A binder to this site had to accommodate a helical surface where leucine and isoleucine side chains lay among acidic and basic ones, covering nonpolar groups without leaving buried charges unpaired. The target was a DUF465 domain-containing protein from a Gammaproteobacteria bacterium, and the binder was a nanobody.

Target sequence: MRCNPTGVQVINNPLTNEEIQALRKKLDQLRLEHRDLDDIIDHLIHSDYPDQLQLKRLKTRKLRLKDLIKQVESRLIPDLDA

Starting nanobody: QVQLQQSGGGLVQAGGSLRLSCAASGRTSSRPVMGWFRQAPGKEREFVGGINWSADYTTYADSVRGRFTISRDDAKATVYLQMNSLKPEDTAVYYCATASSAAILEYNPSSAIWGQGTQVTVSS

A model of the two together, with the target as the first chain:
């Protein structure tokens, strides 16, 4: 009586190839947006008398992009042990 | 070799709605970024909004947030600007543009590829 349901093969996450390709494209684009925004923030920080309200908005947007990147990375679990 | 063709402008009463279109041809069909600017007579060109549709990432200027919406028809490689609750202050020539990212389009637009412009006139 040692048999249990663990003898059933674990079903992989059901992402289709089309879904994986869409997520990888989305991830590439989110990383591009994050990099470009980071470069813009760096440029503004080193300018004469930077607009602090604008910088706060851009830094908040950068954090949002980072969160979106993490969400997409986690959905691509087939490249990691699920 | 990239071209943007605009349509949909015109005259509308205050409080009304109008939809602008921007169709991409050439190699921009693979670029997921498009945005909108406007320029009123005697004023500097200003950012209205932009989309990176592959990233599901959209931004708007504060002056139009809640009234304007950007959408895309992937099959037509066309981006739309739906303008609601129009005010006389929205009167301008509207331009669509594309760049490498929505961030670049909004904050460093000198590298953008521009459409020809579409007049929008909002009467009171």

All structures and binding effects were model predictions, and experiments might show otherwise. Numbering was sequential along each chain, without an antibody scheme. Substituted residues belonged to the binder and their contact partners to the target. Each candidate was compared with its parent sequence, the best design up to then.

## Candidate 1

Ser54→Gln and Thr59→Ile altered CDR2, where serine had touched target Lys25 and Gln29, and threonine Arg61. In CDR3, Ala103→Val replaced a residue lying against Asp36 and Leu37, its backbone hydrogen-bonded to Glu33. Carrying these substitutions, the modelled complex appeared more stable, and all three were kept. These contacts persisted and Val103 also reached Ile40, suggesting better nonpolar coverage, although its contribution was not isolated.

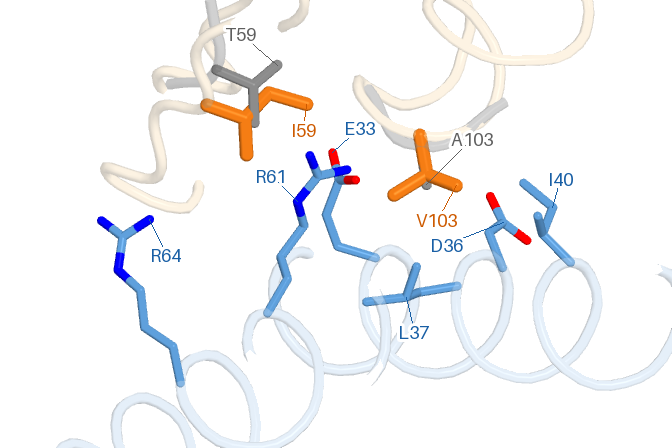
Ala103→Val and Thr59→Ile (old side chains gray, new orange) with target Glu33, Leu37, Ile40 and Arg61 (blue). Only one of the repeated predictions is pictured each time, with dashes for its possible hydrogen bonds; the discussion ignores those that don't recur across predictions.

## Candidate 2

Asn52→Lys, Tyr57→Gln and Ser101→Thr came together. Asn52 had hydrogen-bonded to target Gln29 and Glu33, and Ser101 to Asp36, while Tyr57 spanned Glu33, Arg61, Arg64, Leu65 and Leu68. Against the parent sequence, the variant was predicted to bind far more weakly. It could not be placed reliably, perhaps because polar bonds and packing were disturbed together.

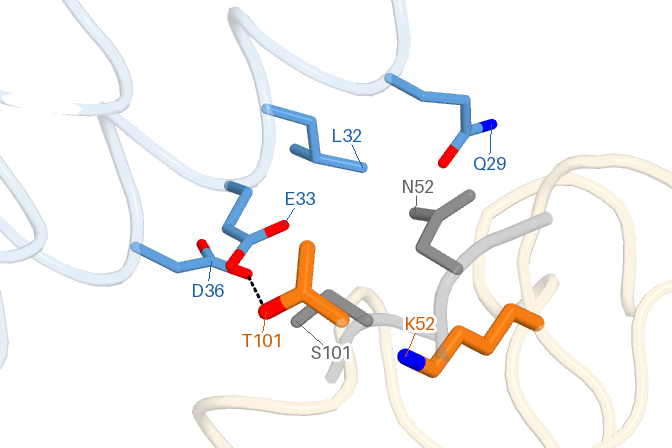
Ser101→Thr and Asn52→Lys with target Gln29, Glu33 and Asp36.

## Candidate 3

Ala55→Val, Ile59→Thr and Ala102→Ile affected, respectively, packing against target Gln29 and Leu30, contact with Arg61, and a residue backbone-bonded to Glu33. With these introduced, binding was expected to weaken. Val55 and Ile102 kept their partners, but Thr59 had no persistent contact, and binder Tyr57 left Glu33 and Leu65 while hydrogen-bonding to Arg61. The lost packing may have outweighed the gains.

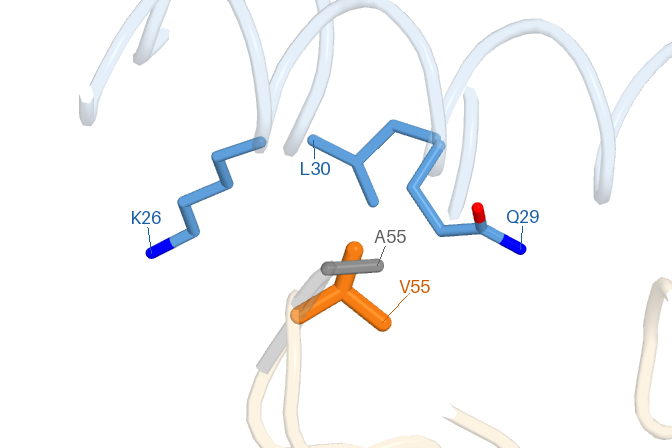
Ala55→Val with target Lys26, Gln29 and Leu30.

## Candidate 4

Tyr57→Ile, Ser101→Tyr and Ala102→Lys replaced the broadly packed CDR2 ring and two residues hydrogen-bonded to target Asp36 and Glu33. The predicted consequence was greatly weakened binding. No dependable arrangement emerged; tyrosine may have been too large to reproduce serine's bond.

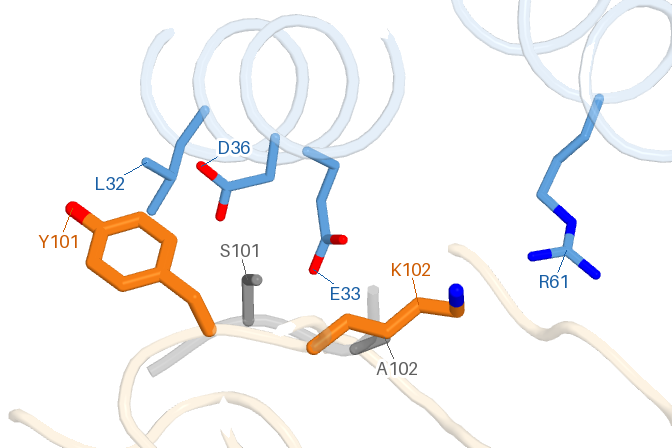
Ser101→Tyr and Ala102→Lys, overlaid on the parent pose, with target Glu33 and Asp36.

## Candidate 5

Ala55→Arg, Asp56→Asn and Glu106→Met changed an alanine against target Gln29 and Leu30, an aspartate grazing Lys26, and a glutamate salt-bridged to Arg61. For this set, computed binding became much worse. The geometry was uncertain, but methionine could not form the salt bridge, one plausible cost.

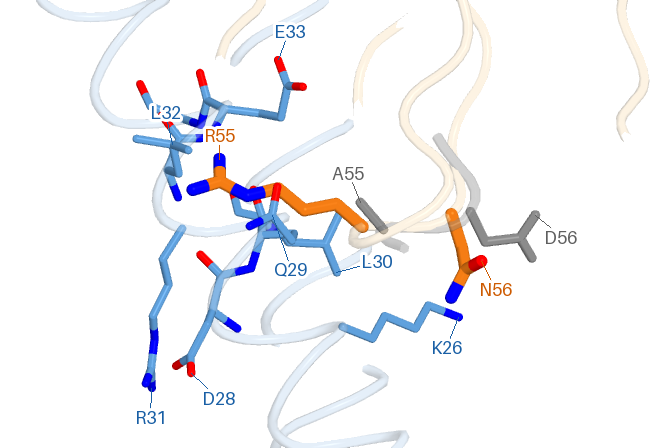
Ala55→Arg and Asp56→Asn, overlaid on the parent pose, with target Lys26, Gln29 and Leu30.

## Candidate 6

Pro32→Leu, at a CDR1 contact with target Gln29, accompanied Asp56→Leu near Lys26 and Tyr57→Asn at the Leu65 patch. With these substitutions, the modelled complex appeared far less stable. The binder shifted, none of the new residues held a contact, and Asn52 lost its bond to Glu33. New CDR3 contacts apparently did not compensate.

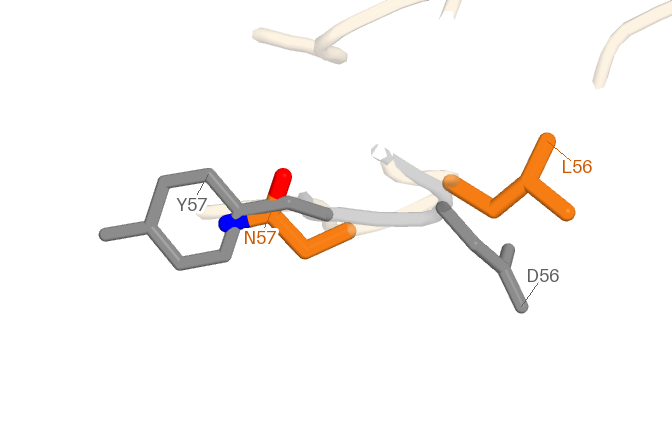
Tyr57→Asn and Asp56→Leu, with the parent binder overlaid on the variant's pose.

## Candidate 7

Asp56→Pro and Tyr57→Met, near target Lys26 and Leu65 respectively, joined Tyr107→Ile, which removed a ring resting on Ile40, Leu44 and Leu58. Relative to the parent sequence, predicted binding was far weaker. Without a trustworthy structure, backbone restriction by proline could not be distinguished from altered packing.

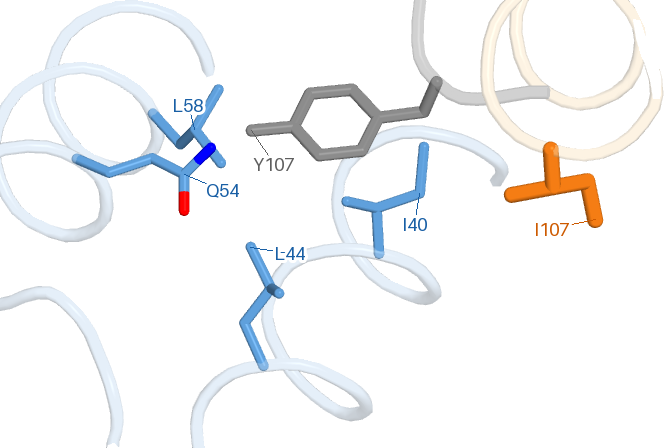
Tyr107→Ile, overlaid on the parent pose, with target Ile40, Leu44 and Leu58.

## Candidate 8

Asn52→Ser shortened the partner of target Gln29 and Glu33, Tyr57→Phe removed a hydroxyl from the ring beside Leu65, and Tyr107→Glu put charge at the Ile40 and Leu58 contact. Once these were introduced, binding was expected to weaken sharply. The placement was unresolved, though serine may have been too short to bridge both partners.

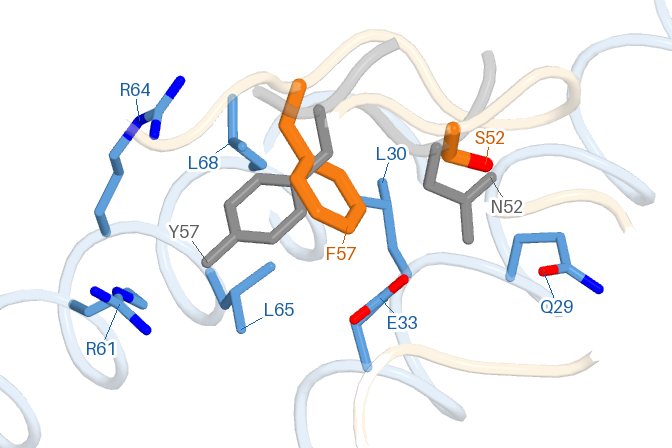
Tyr57→Phe and Asn52→Ser, overlaid on the parent pose, with target Gln29, Glu33 and Leu65.

## Candidate 9

Asn52→Thr and Tyr107→Glu again altered the bridge between target Gln29 and Glu33 and the ring on Ile40, Leu44 and Leu58. The computed consequence was much weaker binding. In a shifted complex, Glu107 touched Leu58 and formed salt bridges with Arg57 and Arg61, but Thr52 disengaged and neighbouring CDR2 residues lost contacts. The ion pairs seemed insufficient to offset this.

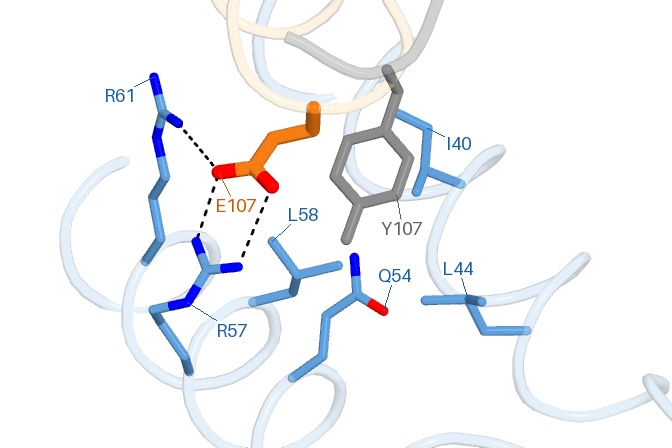
Tyr107→Glu with target Ile40, Arg57, Leu58 and Arg61.

## Candidate 10

Tyr57→Phe, Thr58→Leu and Val103→Leu changed the ring beside target Leu65, a threonine backbone-bonded to Arg64, and the valine against Asp36, Leu37 and Ile40. Here, predicted binding became far worse. No reliable complex was obtained; leucine possibly overfilled a space that accepted alanine and valine.

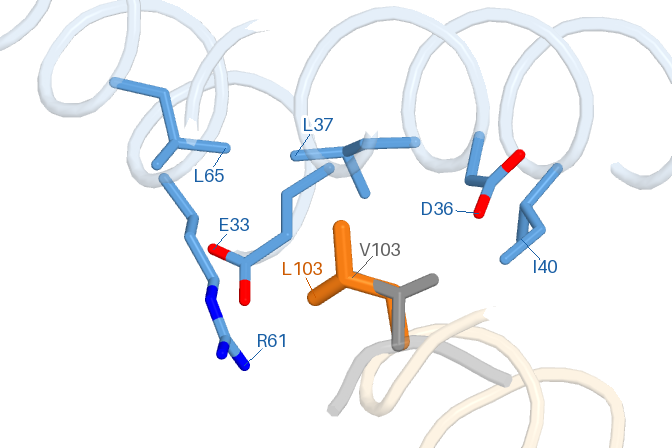
Val103→Leu with target Asp36, Leu37 and Ile40.

## Candidate 11

Gln54→Thr and Tyr57→Leu shortened the residue against target Lys25 and Gln29 and the one spanning Glu33, Arg61, Arg64, Leu65 and Leu68. Carrying both, the modelled complex appeared more stable, and this became the parent sequence. Thr54 kept its partners, while Leu57 lay against Leu30, Glu33 and Leu65. A fit between target leucines may have mattered more than broad contact, although Thr54 could also have contributed.

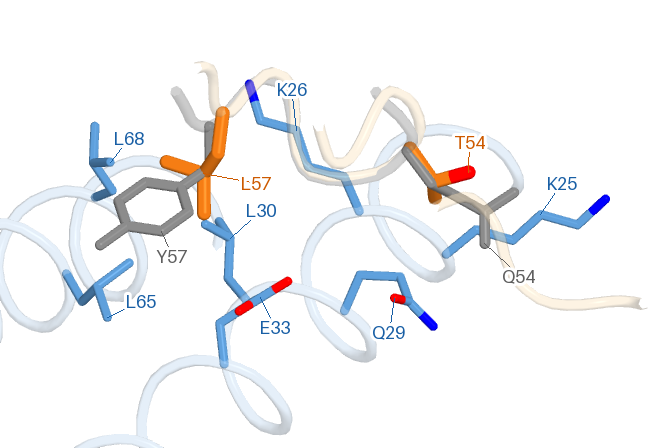
Tyr57→Leu and Gln54→Thr with target Lys25, Gln29, Leu30 and Leu65.

## Candidate 12

Asn52→Thr, Leu57→Tyr and Ser100→Tyr altered the bridge between target Gln29 and Glu33, the new Leu30 contact, and a serine skimming Leu32 and Asp36. Compared with the parent sequence, the variant was predicted to bind far more weakly. Its position was uncertain, and loss of the asparagine's bonds was one possible cause.

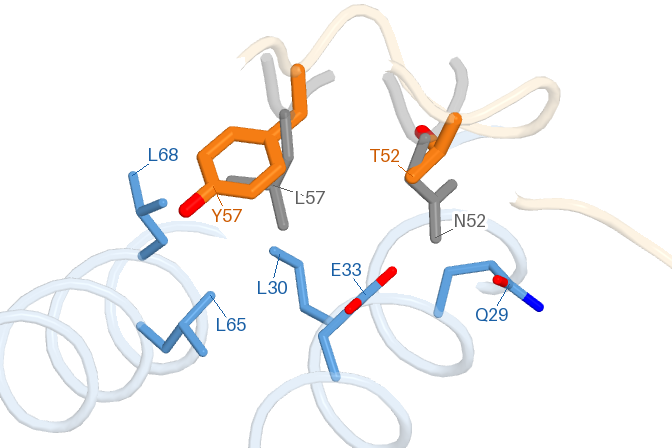
Leu57→Tyr and Asn52→Thr, overlaid on the parent pose, with target Gln29, Leu30 and Glu33.

## Candidate 13

Ile59→Thr changed a contact with target Arg61, while Ser100→Thr and Ser101→His replaced serines beside Leu32 and Asp36, the second hydrogen-bonded to Asp36. With these introduced, binding was expected to fall steeply. Contacts could not be assigned, but histidine may have fitted poorly where a small hydroxyl had served.

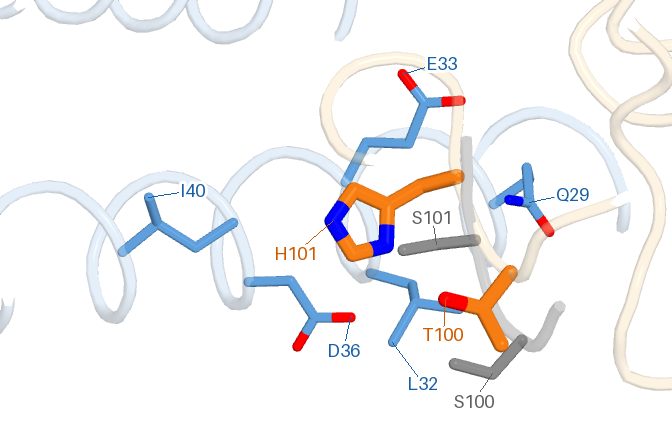
Ser101→His and Ser100→Thr with target Leu32 and Asp36.

## Candidate 14

Pro32→Arg, Ala102→Leu and Tyr107→Leu replaced a proline against target Gln29, an alanine backbone-bonded to Glu33, and the ring on Ile40 and Leu58. The predicted consequence was stronger binding, and all three were carried forward. Each new residue kept the same partners, so the contacts did not explain the gain.

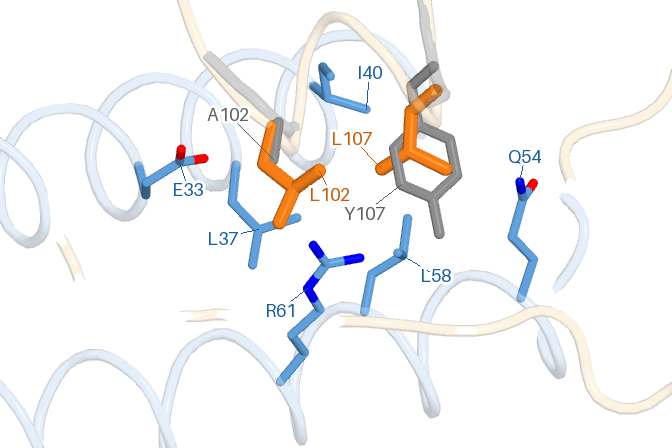
Tyr107→Leu and Ala102→Leu with target Glu33, Ile40 and Leu58.

## Candidate 15

Val33→Asn and Ser100→Phe changed marginal contacts, the first with target Glu33 and the second with Leu32 and Asp36, while Asn52→Tyr replaced the amide bonded to Gln29 and Glu33. For this combination, computed binding became much worse. No binding mode was well defined; a ring at position 52 probably could not mimic the amide.

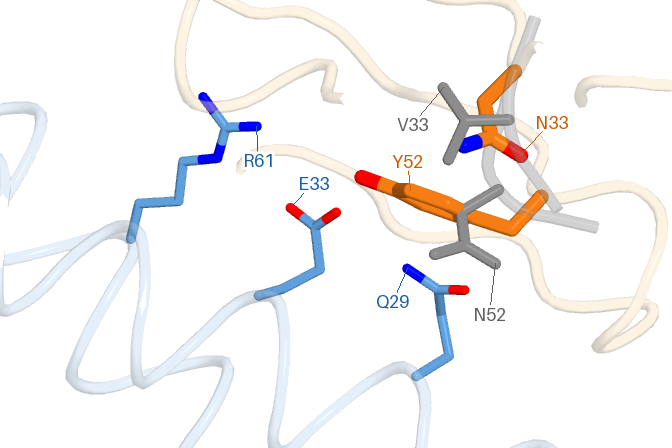
Asn52→Tyr and Val33→Asn with target Gln29, Glu33 and Arg61.

## Candidate 16

Thr54→Ala, Leu57→Tyr and Ile104→Tyr altered residues touching target Lys25 and Gln29, the Leu30 patch, and Asp36, respectively. Carrying these, the modelled complex appeared far less stable. Ala54 kept its partners and Tyr104 added Ile40, but Tyr57 met Arg64, Leu65 and Leu68 without reaching Leu30 or Glu33. Binder Val103 lost its backbone bond to Glu33, suggesting that the rings disturbed the seating of the loops.

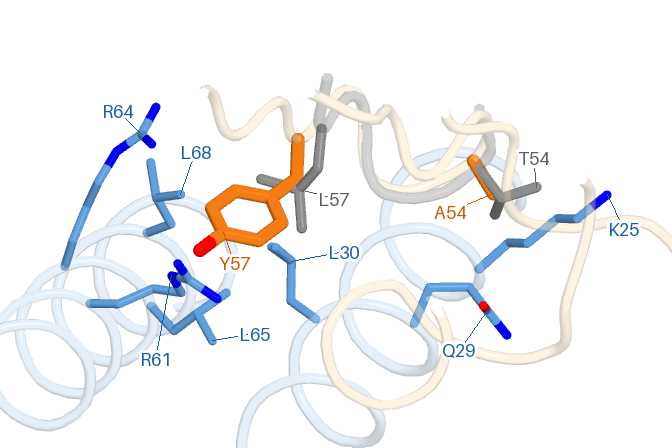
Leu57→Tyr and Thr54→Ala with target Lys25, Gln29, Arg64 and Leu65.

## Candidate 17

Leu57→Lys and Ile59→Lys put charges at positions facing target Leu30 and Leu65 and brushing Arg61, respectively; Val103→Pro changed a residue backbone-bonded to Glu33. Against the parent sequence, predicted binding was far weaker. No credible geometry resulted; repulsion from Arg61 and proline's missing backbone NH were both plausible causes.

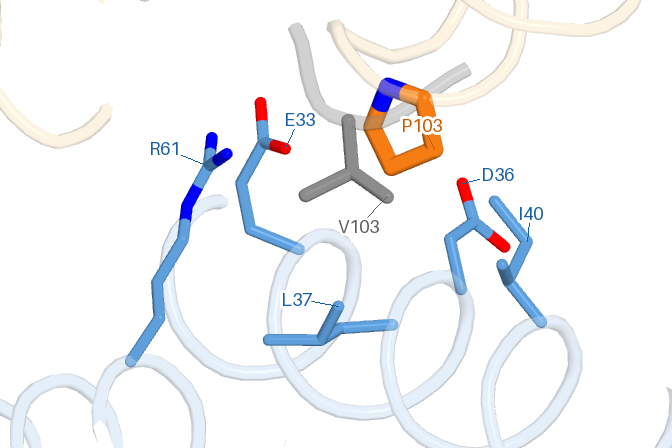
Val103→Pro, overlaid on the parent pose, with target Glu33, Asp36 and Leu37.

## Resulting design and site preferences

Candidate 14 was the best overall, with predicted binding far better than at the start. It carried Pro32→Arg, Ser54→Thr, Tyr57→Leu, Thr59→Ile, Ala102→Leu, Ala103→Val and Tyr107→Leu.

Final sequence: QVQLQQSGGGLVQAGGSLRLSCAASGRTSSRRVMGWFRQAPGKEREFVGGINWTADLTIYADSVRGRFTISRDDAKATVYLQMNSLKPEDTAVYYCATASSLVILELNPSSAIWGQGTQVTVSS

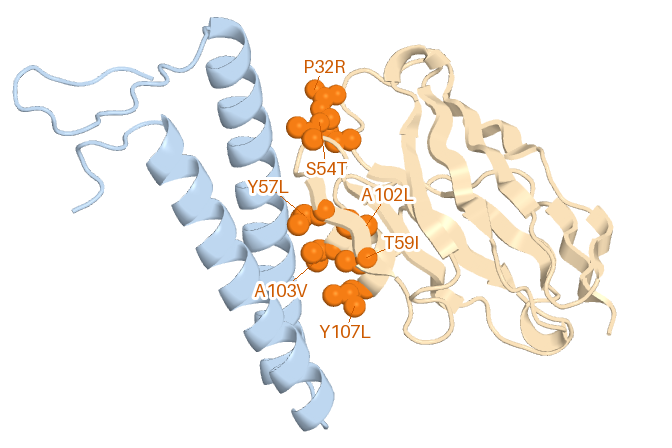
The final complex, with target pale blue, binder pale orange and side chains differing from the start as orange spheres.

Because substitutions were always combined, preferences at single positions remained inferences. The predictions favored retaining the binder's polar anchors: the Asn52 amide for target Gln29 and Glu33, the small Ser101 hydroxyl for Asp36, the Glu106 carboxylate for Arg61, and the backbone at positions 102 and 103 for Glu33.

Around these, they favored modest aliphatic side chains: Ala55 against target Leu30, Leu57 between Leu30 and Leu65, Val103 against Leu37, and Leu107 against Ile40 and Leu58. Hydrophobicity alone was no guarantee, since isoleucine at binder positions 57, 102 or 107 appeared only in poorer candidates. The predictions disfavored combinations that replaced the anchoring side chains, put charge at positions 57 or 107, or placed leucine or proline at 103.